Sequence changes in a minibinder against a RiboL-PSP-HEPN domain-containing protein

The target is a RiboL-PSP-HEPN domain-containing protein from Pseudomonadota.

Target sequence: MARSMGVLLENFDQHIDSTTLDEFRDHLDTSLRRREKALEKEYKSLSEDDFEDPRDIDGYRMHIEDQAFYAGEVRKLGHELCIVALYRQIEIHTKRVAKRNFPDLNERQLFNIASMKSALPFDLETLPHFAAFDELRLFNNAIKHEGRVSDDLAKKFPTLSIGAELVDLDKVYDRLLPLVQQYTKAFVSNSYKNSAKYKP

Starting binder sequence: SKKEERLKAQAELLKQLLEFLMKMSRETTDVNEAFNYLADAEAVERRVANSELDDGTKQALYDLVEEAKAVINAAIAKNS

This is the structural model for those sequences.
């Protein structure tokens, strides 16, 4: 059975490549766990007998605690960057798919979610897990522009307080990833179903 | 096996896509289209690198990616 170019392109675009980000997260986690374990081992191995003045042990404990704090700060940064990268990947992917299937749309019409909603011949809000994508967008914006819980994020998720620290972003990532992948696949399917250029 | 059939179909799909990109690049007069085709060829390259395809199949596809990039880059130069 001969396949149309629309079918081939759709099959290609349905693959959401997360390999680079998956490996980054794995290496980050592995490296930080190794560092934290080494610091814990060093902390537990300290003896007053290792110091010329036994009281100096407290200063060294504080030094190790400082190093553990900074490892935690690196972890927070890594988790923030993963959220931003995930959103960026989806944004780039969906814009490319939209440009391919609706070549008369210009950059202004594809600039953001509001302009895309107005321009596309299908309703983004009816796509499976649009709410998860919108949540990811709000976290991305809060990270990039505030560094803390934004007004928009708190309005959408009332358990979050404006200005509070963004926490558990690794868990937010893990929860949102499969949902936003399904949203993106639905975006691809609807783009080809309504394509101005490619029959399925 | 079903896995072998799936991998063979994957390789054929990627080959057909690269051939399509070359055809469209030879026909285009829009440099922005040609840049988009280059991005597509690069995406195919990443897909091959991350696939379960055997090394021989990967190399054949990498060779075709380089051929496609050459055609696309010629289209970019022609329409710049």
């Amino acid at each position: 059975m001969a396949r149309s170019m629309g079918v081939l392109l759709e099959n290609f675009d349905q693959h959401i490549d997360s390999t680079t980000l998956d490996e980054f997260r794995d290496h980050l986690d592995t490296s930080l766990r190794r560092r934290e374990k080494a610091l814990e081992k060093e902390y537990k191995s300290l003896s007053e007998d290792d110091f010329e003045d036994p009281r100096d042990i407290d200063g060294y404990r504080m030094h190790i605690e400082d190093q553990a704090f900074y490892a935690g700060e690196v972890r927070k940064l890594g988790h923030e960057l993963c959220i931003v990268a995930l959103y960026r990947q989806i944004e780039i992917h969906t814009k490319r798919v939209a440009k391919r299937n609706f070549p008369d749309l210009n950059e202004r019409q594809l600039f953001n979610i509001a302009s895309m909603k107005s321009a596309l011949p299908f309703d983004l809000e009816t796509l499976p897990h649009f709410a998860a994508f919108d949540e990811l967008r709000l976290f991305n914006n809060a990270i990039k522009h505030e560094g803390r819980v934004s007004d928009d994020l708190a309005k959408k998720f009332p358990t979050l307080s404006i200005g509070a620290e963004l926490v558990d972003l690794d868990k937010v990532y893990d929860r949102l990833l499969p949902l936003v992948q399904q949203y993106t696949k639905a975006f691809v399917s609807n783009s080809y179903k309504n394509s101005a250029k490619y029959k399925p | 096996s079903k896995k072998e059939e799936r991998l063979k179909a994957q390789a054929e799909l990627l080959k057909q896509l690269l051939e399509f990109l070359m055809k469209m690049s030879r026909e285009t007069t829009d440099v922005n289209e040609a840049f988009n085709y280059l991005a597509d060829a690069e995406a195919v390259e990443r897909r091959v690198a991350n696939s379960e395809l055997d090394d021989g199949t990967k190399q054949a596809l990498y060779d075709l990616v380089e051929e496609a990039k050459a055609v696309i880059n010629a289209a970019i130069a022609k329409n710049s």

All structures are computer models, and all effects on binding are predicted from them rather than measured.

Step 1. If L13V and R46E are made in the starting design, the binder is predicted to bind the target worse. L13, on binder helix 1, rests against target L8 and N11, whereas R46, on helix 2, has no stable partner on the target. The variant cannot be placed reliably, so its contacts are unknown. The shorter, β-branched valine or the reversed charge could be responsible. The starting design remains the current lead.

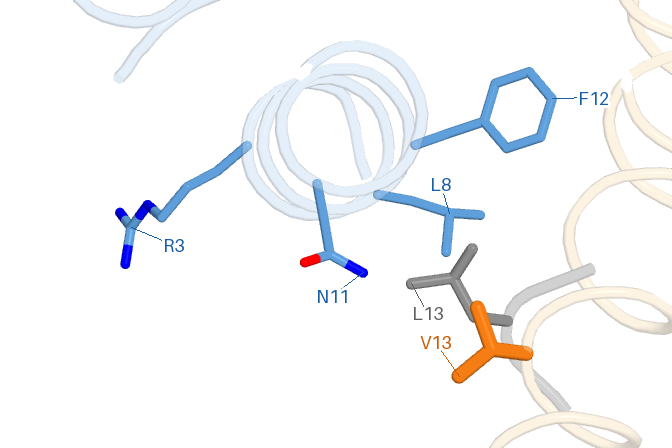
L13V is shown with target R3, L8, N11 and F12, with the old side chain in gray, the new one in orange and target residues in blue. Each close-up shows one of several predicted models, with close polar atoms joined by dashes; a bond that most other predictions lack is treated as absent in the text.

Step 2. Introduced into this binder, Q16W is a predicted setback for binding. Q16, on helix 1, lies against target L8. Tryptophan might seem a good partner for leucine, but the variant has no well-defined binding mode, which suggests that the bulky ring is hard to accommodate here. The change is dropped.

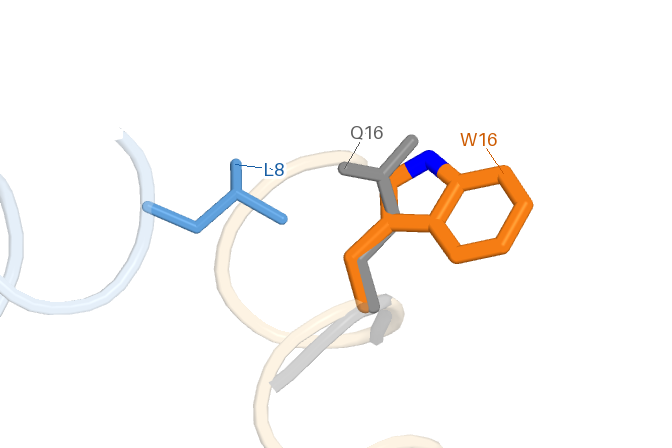
Q16W is shown with target L8, with the variant superimposed on the earlier design's pose.

Step 3. The R47S/N50W variant is expected to bind the target less tightly than the current lead. On binder helix 2, R47 hydrogen-bonds to the backbone of target F12 and lies against F12 and H15, while N50 touches target T19. The variant's placement is uncertain. Serine is probably too short to replace the arginine contacts, although the added tryptophan may also interfere. Neither change is kept.

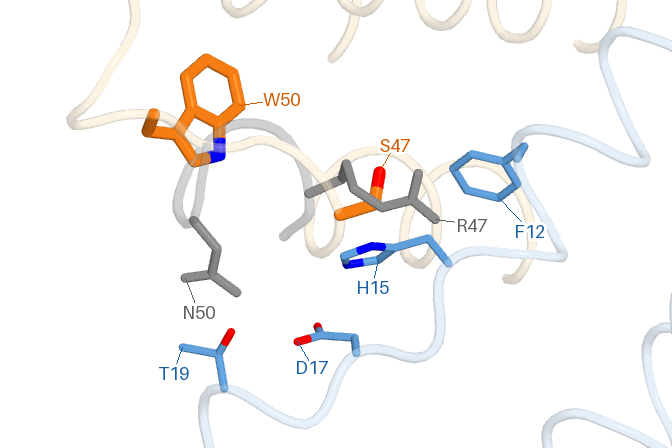
R47S and N50W are shown with target F12, H15, D17 and T19, with the variant superimposed on the earlier design's pose.

Step 4. Calculations indicate that L13Q with Q16A is roughly neutral toward complex formation. Binder Q13 keeps the leucine's contact with target L8 but loses N11, and binder A16 only grazes L8. Position 13 thus appears to tolerate a polar residue that can still reach L8, and the glutamine at position 16 seems dispensable. The current lead is unchanged.

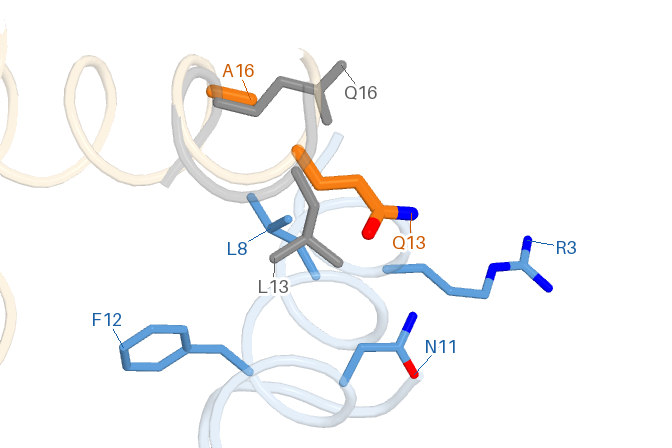
L13Q and Q16A are shown with target R3, L8, N11 and F12.

Step 5. For the binder carrying D40Q, predicted association with the target is strongly disfavored relative to the current lead. D40, on helix 2, forms a salt bridge with target R100. Glutamine can hydrogen-bond but has no charge, and no reliable complex emerges with it. This single change suggests that the ion pair helps anchor the binder, and D40 is retained.

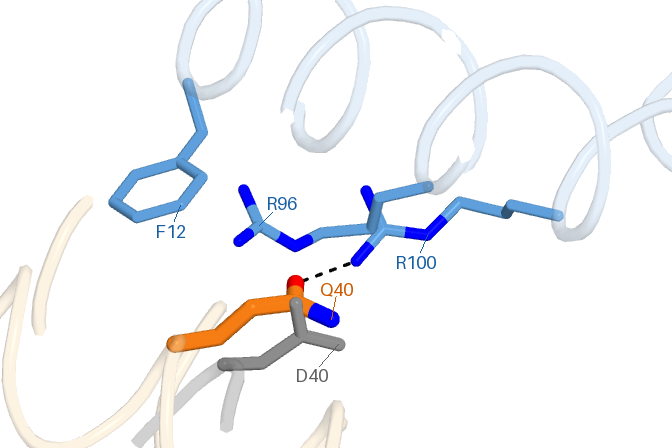
D40Q is shown with target F12, R96 and R100.

Step 6. If Q16E and N36M are made, the binder is predicted to bind the target better. Binder E16 preserves the contact with target L8 and adds a salt bridge to target R3, offering a negative charge in nearly the shape of glutamine. On helix 2, N36 has no consistent contact, while M36 brushes target K99 and R100. The salt bridge is a plausible source of the gain, but the two effects cannot be separated. Both changes enter the current lead.

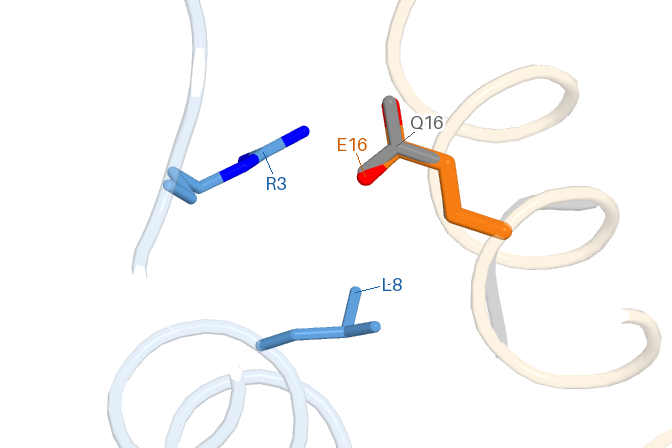
Q16E is shown with target R3 and L8.

Step 7. Introduced into the current lead, D40V is a large predicted setback for binding. Valine cannot form the aspartate's salt bridge to target R100, and the variant's position on the target is unresolved. With polar and hydrophobic replacements both faring badly, the negative charge is probably what matters. D40 stays.

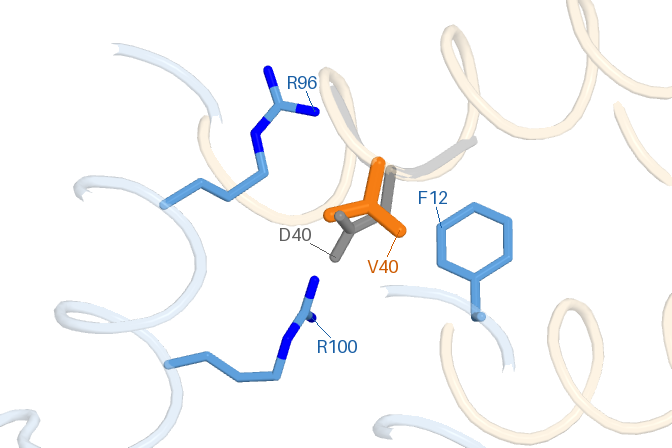
D40V is shown with target F12, R96 and R100, with the variant superimposed on the earlier design's pose.

Step 8. The F20K variant is expected to bind the target far more tightly than the current lead. F20, on helix 1, sits against target M5, L9 and Y198. K20 instead lies along target S4, M5 and L8 and hydrogen-bonds to the backbone of R3. Lysine may suit this site because its hydrocarbon stem covers nonpolar surface while its amine reaches a backbone carbonyl. The rest of the interface also adjusts: binder L21 and Y37 gain contact with target M5, binder M36 gains a backbone hydrogen bond with target R96, and binder L13 loses target L8. F20K is carried forward.

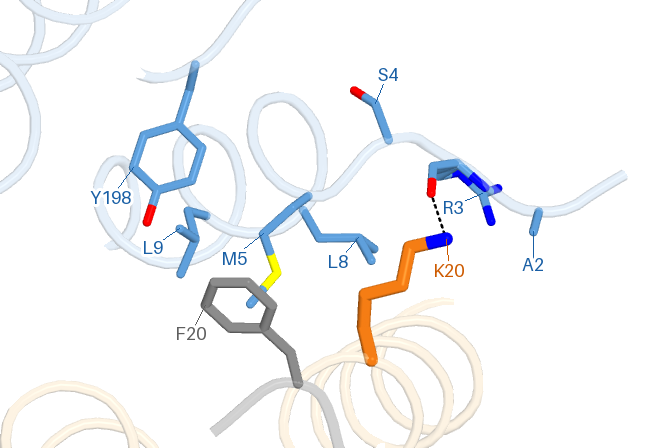
F20K is shown with target A2, R3, S4, M5, L8, L9 and Y198.

Step 9. Calculations indicate that M36K with V44R strongly disfavors complex formation. Besides its backbone hydrogen bond with target R96, binder M36 leans on target K99 and R100, and V44, also on helix 2, meets target F12. The variant yields no trustworthy arrangement. Lysine may be repelled by the basic patch, and arginine may be too large and polar for the valine's place beside F12. Both changes are discarded.

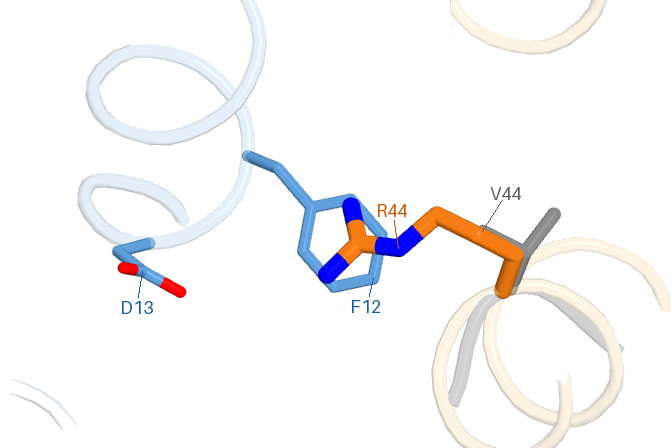
V44R is shown with target F12 and D13, with the variant superimposed on the earlier design's pose.

Step 10. For the binder carrying K20W and R47A, modelled association is disfavored relative to the current lead. The binder docks differently: W20 lies against target N11, F12 and H15, largely the site that R47 occupies in the current lead, and A47 meets target M5. The hydrogen bonds from binder K20 and R47 to the target backbone at R3 and F12 are both lost, so they may help set the orientation. The variant is set aside.

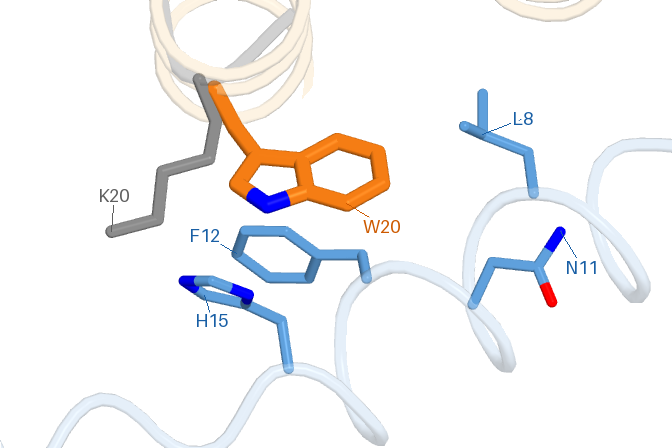
K20W is shown with target L8, N11, F12 and H15, with the old binder superimposed on the new pose.

Step 11. If L14E and R47N are made, the binder is predicted to bind the target far worse. L14, on helix 1, rests against target F12, which E14 scarcely reaches. Binder N47 lacks the arginine's backbone hydrogen bond and only skims target F12 and H15. Binder L21 and Y37 also lose target M5. Loosening both helices' hold on F12 probably unsettles the wider interface. Neither change is kept.

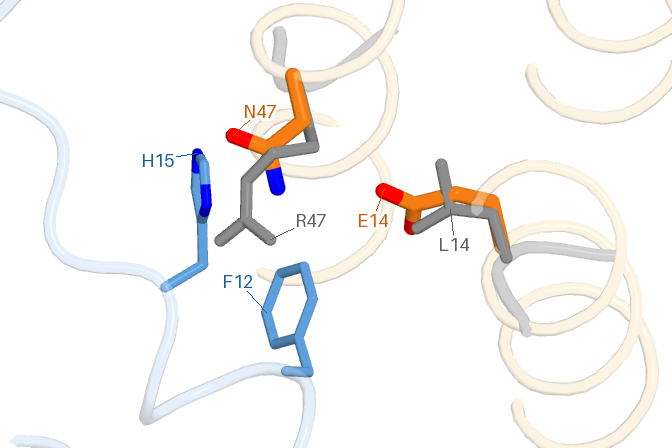
R47N and L14E are shown with target F12 and H15.

Step 12. Introduced together, L17A and R47T are a large predicted setback for binding. L17, on helix 1, makes hydrophobic contact with target L9 and F12, and binder R47 engages target F12 and H15. Both replacements are shorter and would presumably leave F12 less covered, but the modelled complex is too uncertain to confirm this. The current lead stands.

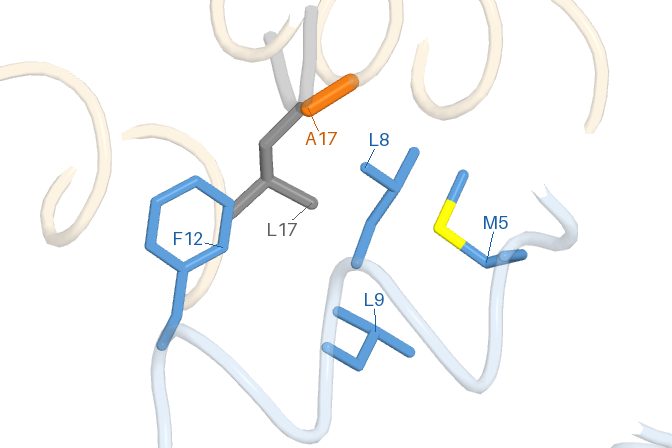
L17A is shown with target M5, L8, L9 and F12.

Step 13. The L13F/A43G variant is expected to bind the target more tightly than the current lead. Binder L13 at this stage touches only target R3, whereas F13 reaches target L8, N11 and F12. On helix 2, the contact of A43 with target F12 becomes marginal with glycine. Elsewhere, binder Y37 gains a hydrogen bond to target Y198, binder L14 largely releases F12, and binder D40 approaches the like-charged target D13. The broader aromatic contact may outweigh the losses, though neither change is tested alone. Both are carried forward.

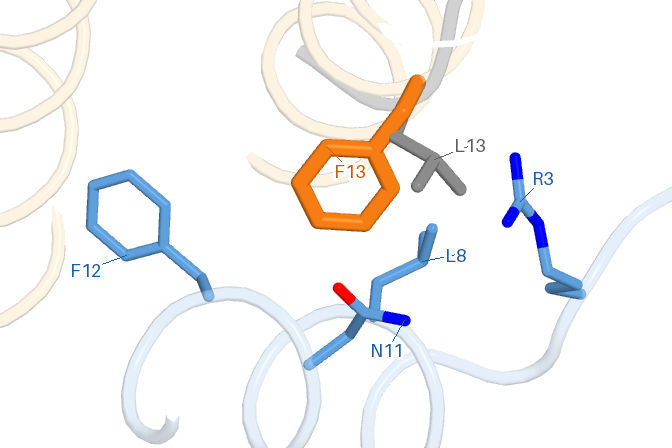
L13F is shown with target R3, L8, N11 and F12.

Step 14. Calculations indicate that F35R is about neutral toward complex formation. Neither side chain at this helix 2 position makes lasting contact with the target, which probably explains the tolerance. Binder L21 loses target M5 without evident cost. The change is not adopted.

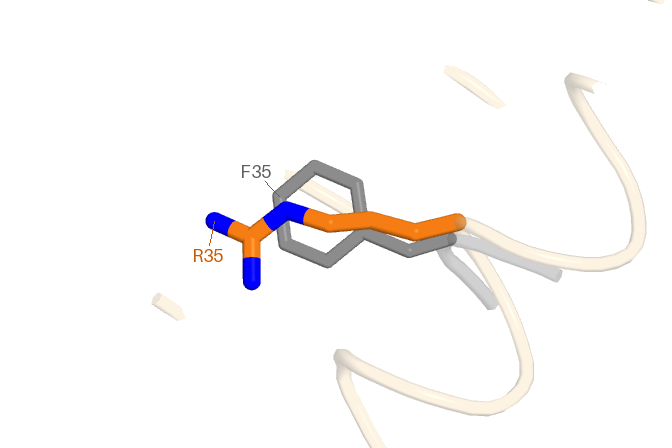
F35R is shown, with no target residue near enough to be drawn.

Step 15. For the binder carrying L14K and R47E, predicted association is on par with the current lead. Binder L14 now only grazes target F12, so little is lost when K14 makes no stable contact. Binder E47 gives up the hydrogen bond to the F12 backbone, but still lies against target F12 and H15 and hydrogen-bonds to H15. Binder F13 also gains contact with H15. Reach and hydrogen bonding may therefore matter more than positive charge at position 47. The current lead is retained.

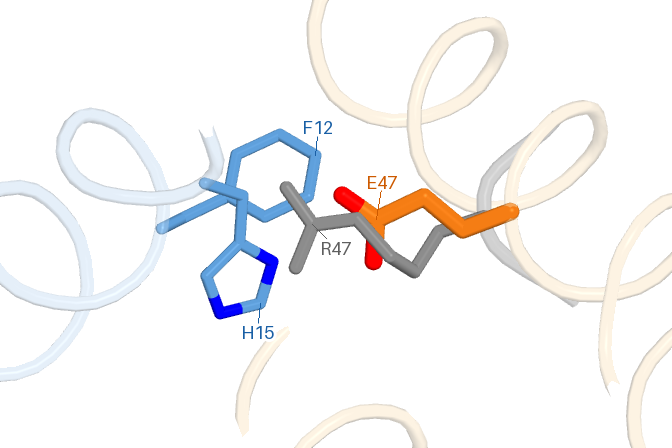
R47E is shown with target F12 and H15.

The best design overall is that of step 13, which carries L13F, Q16E, F20K, N36M and A43G. Its interface is modelled with confidence, and it is predicted to bind far better than the starting design.

Final binder sequence: SKKEERLKAQAEFLKELLEKLMKMSRETTDVNEAFMYLADAEGVERRVANSELDDGTKQALYDLVEEAKAVINAAIAKNS

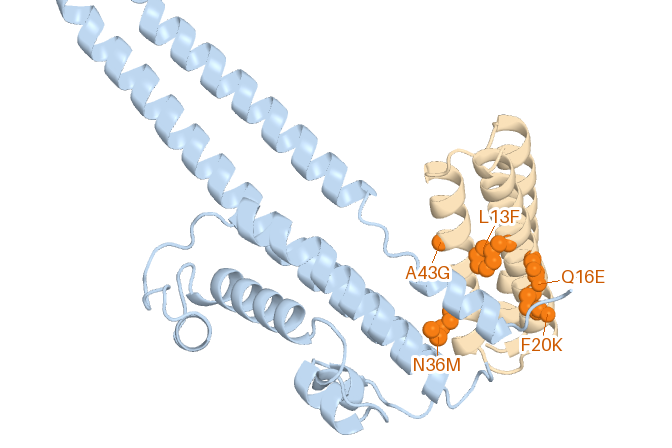
The final complex is shown with the target in pale blue, the binder in pale orange and the side chains that differ from the start as orange spheres.

The predictions favor a binder that covers the target's M5, L8 and F12 with nonpolar side chains. Binder F13, L17 and V44 surround F12, with F13 also reaching L8, while binder L21, M24 and Y37 cover M5. Around this patch they favor long polar residues that both pack and hydrogen-bond: binder E16 and K20 at target R3, and arginine at position 47 beside target F12 and H15, where glutamate also serves when paired with L14K.

Opposite the target's basic residues, the favored design is acidic. Binder D40, the most clearly supported of these positions, pairs with target R96 and R100, with the uncharged binder M36 alongside. The untested binder E33 pairs with target K197. The predictions argue against removing the charge at position 40 or placing tryptophan at 16. On the weaker evidence of paired changes, they also disfavor short side chains at 17 and 47 and positive charges at 36 and 44.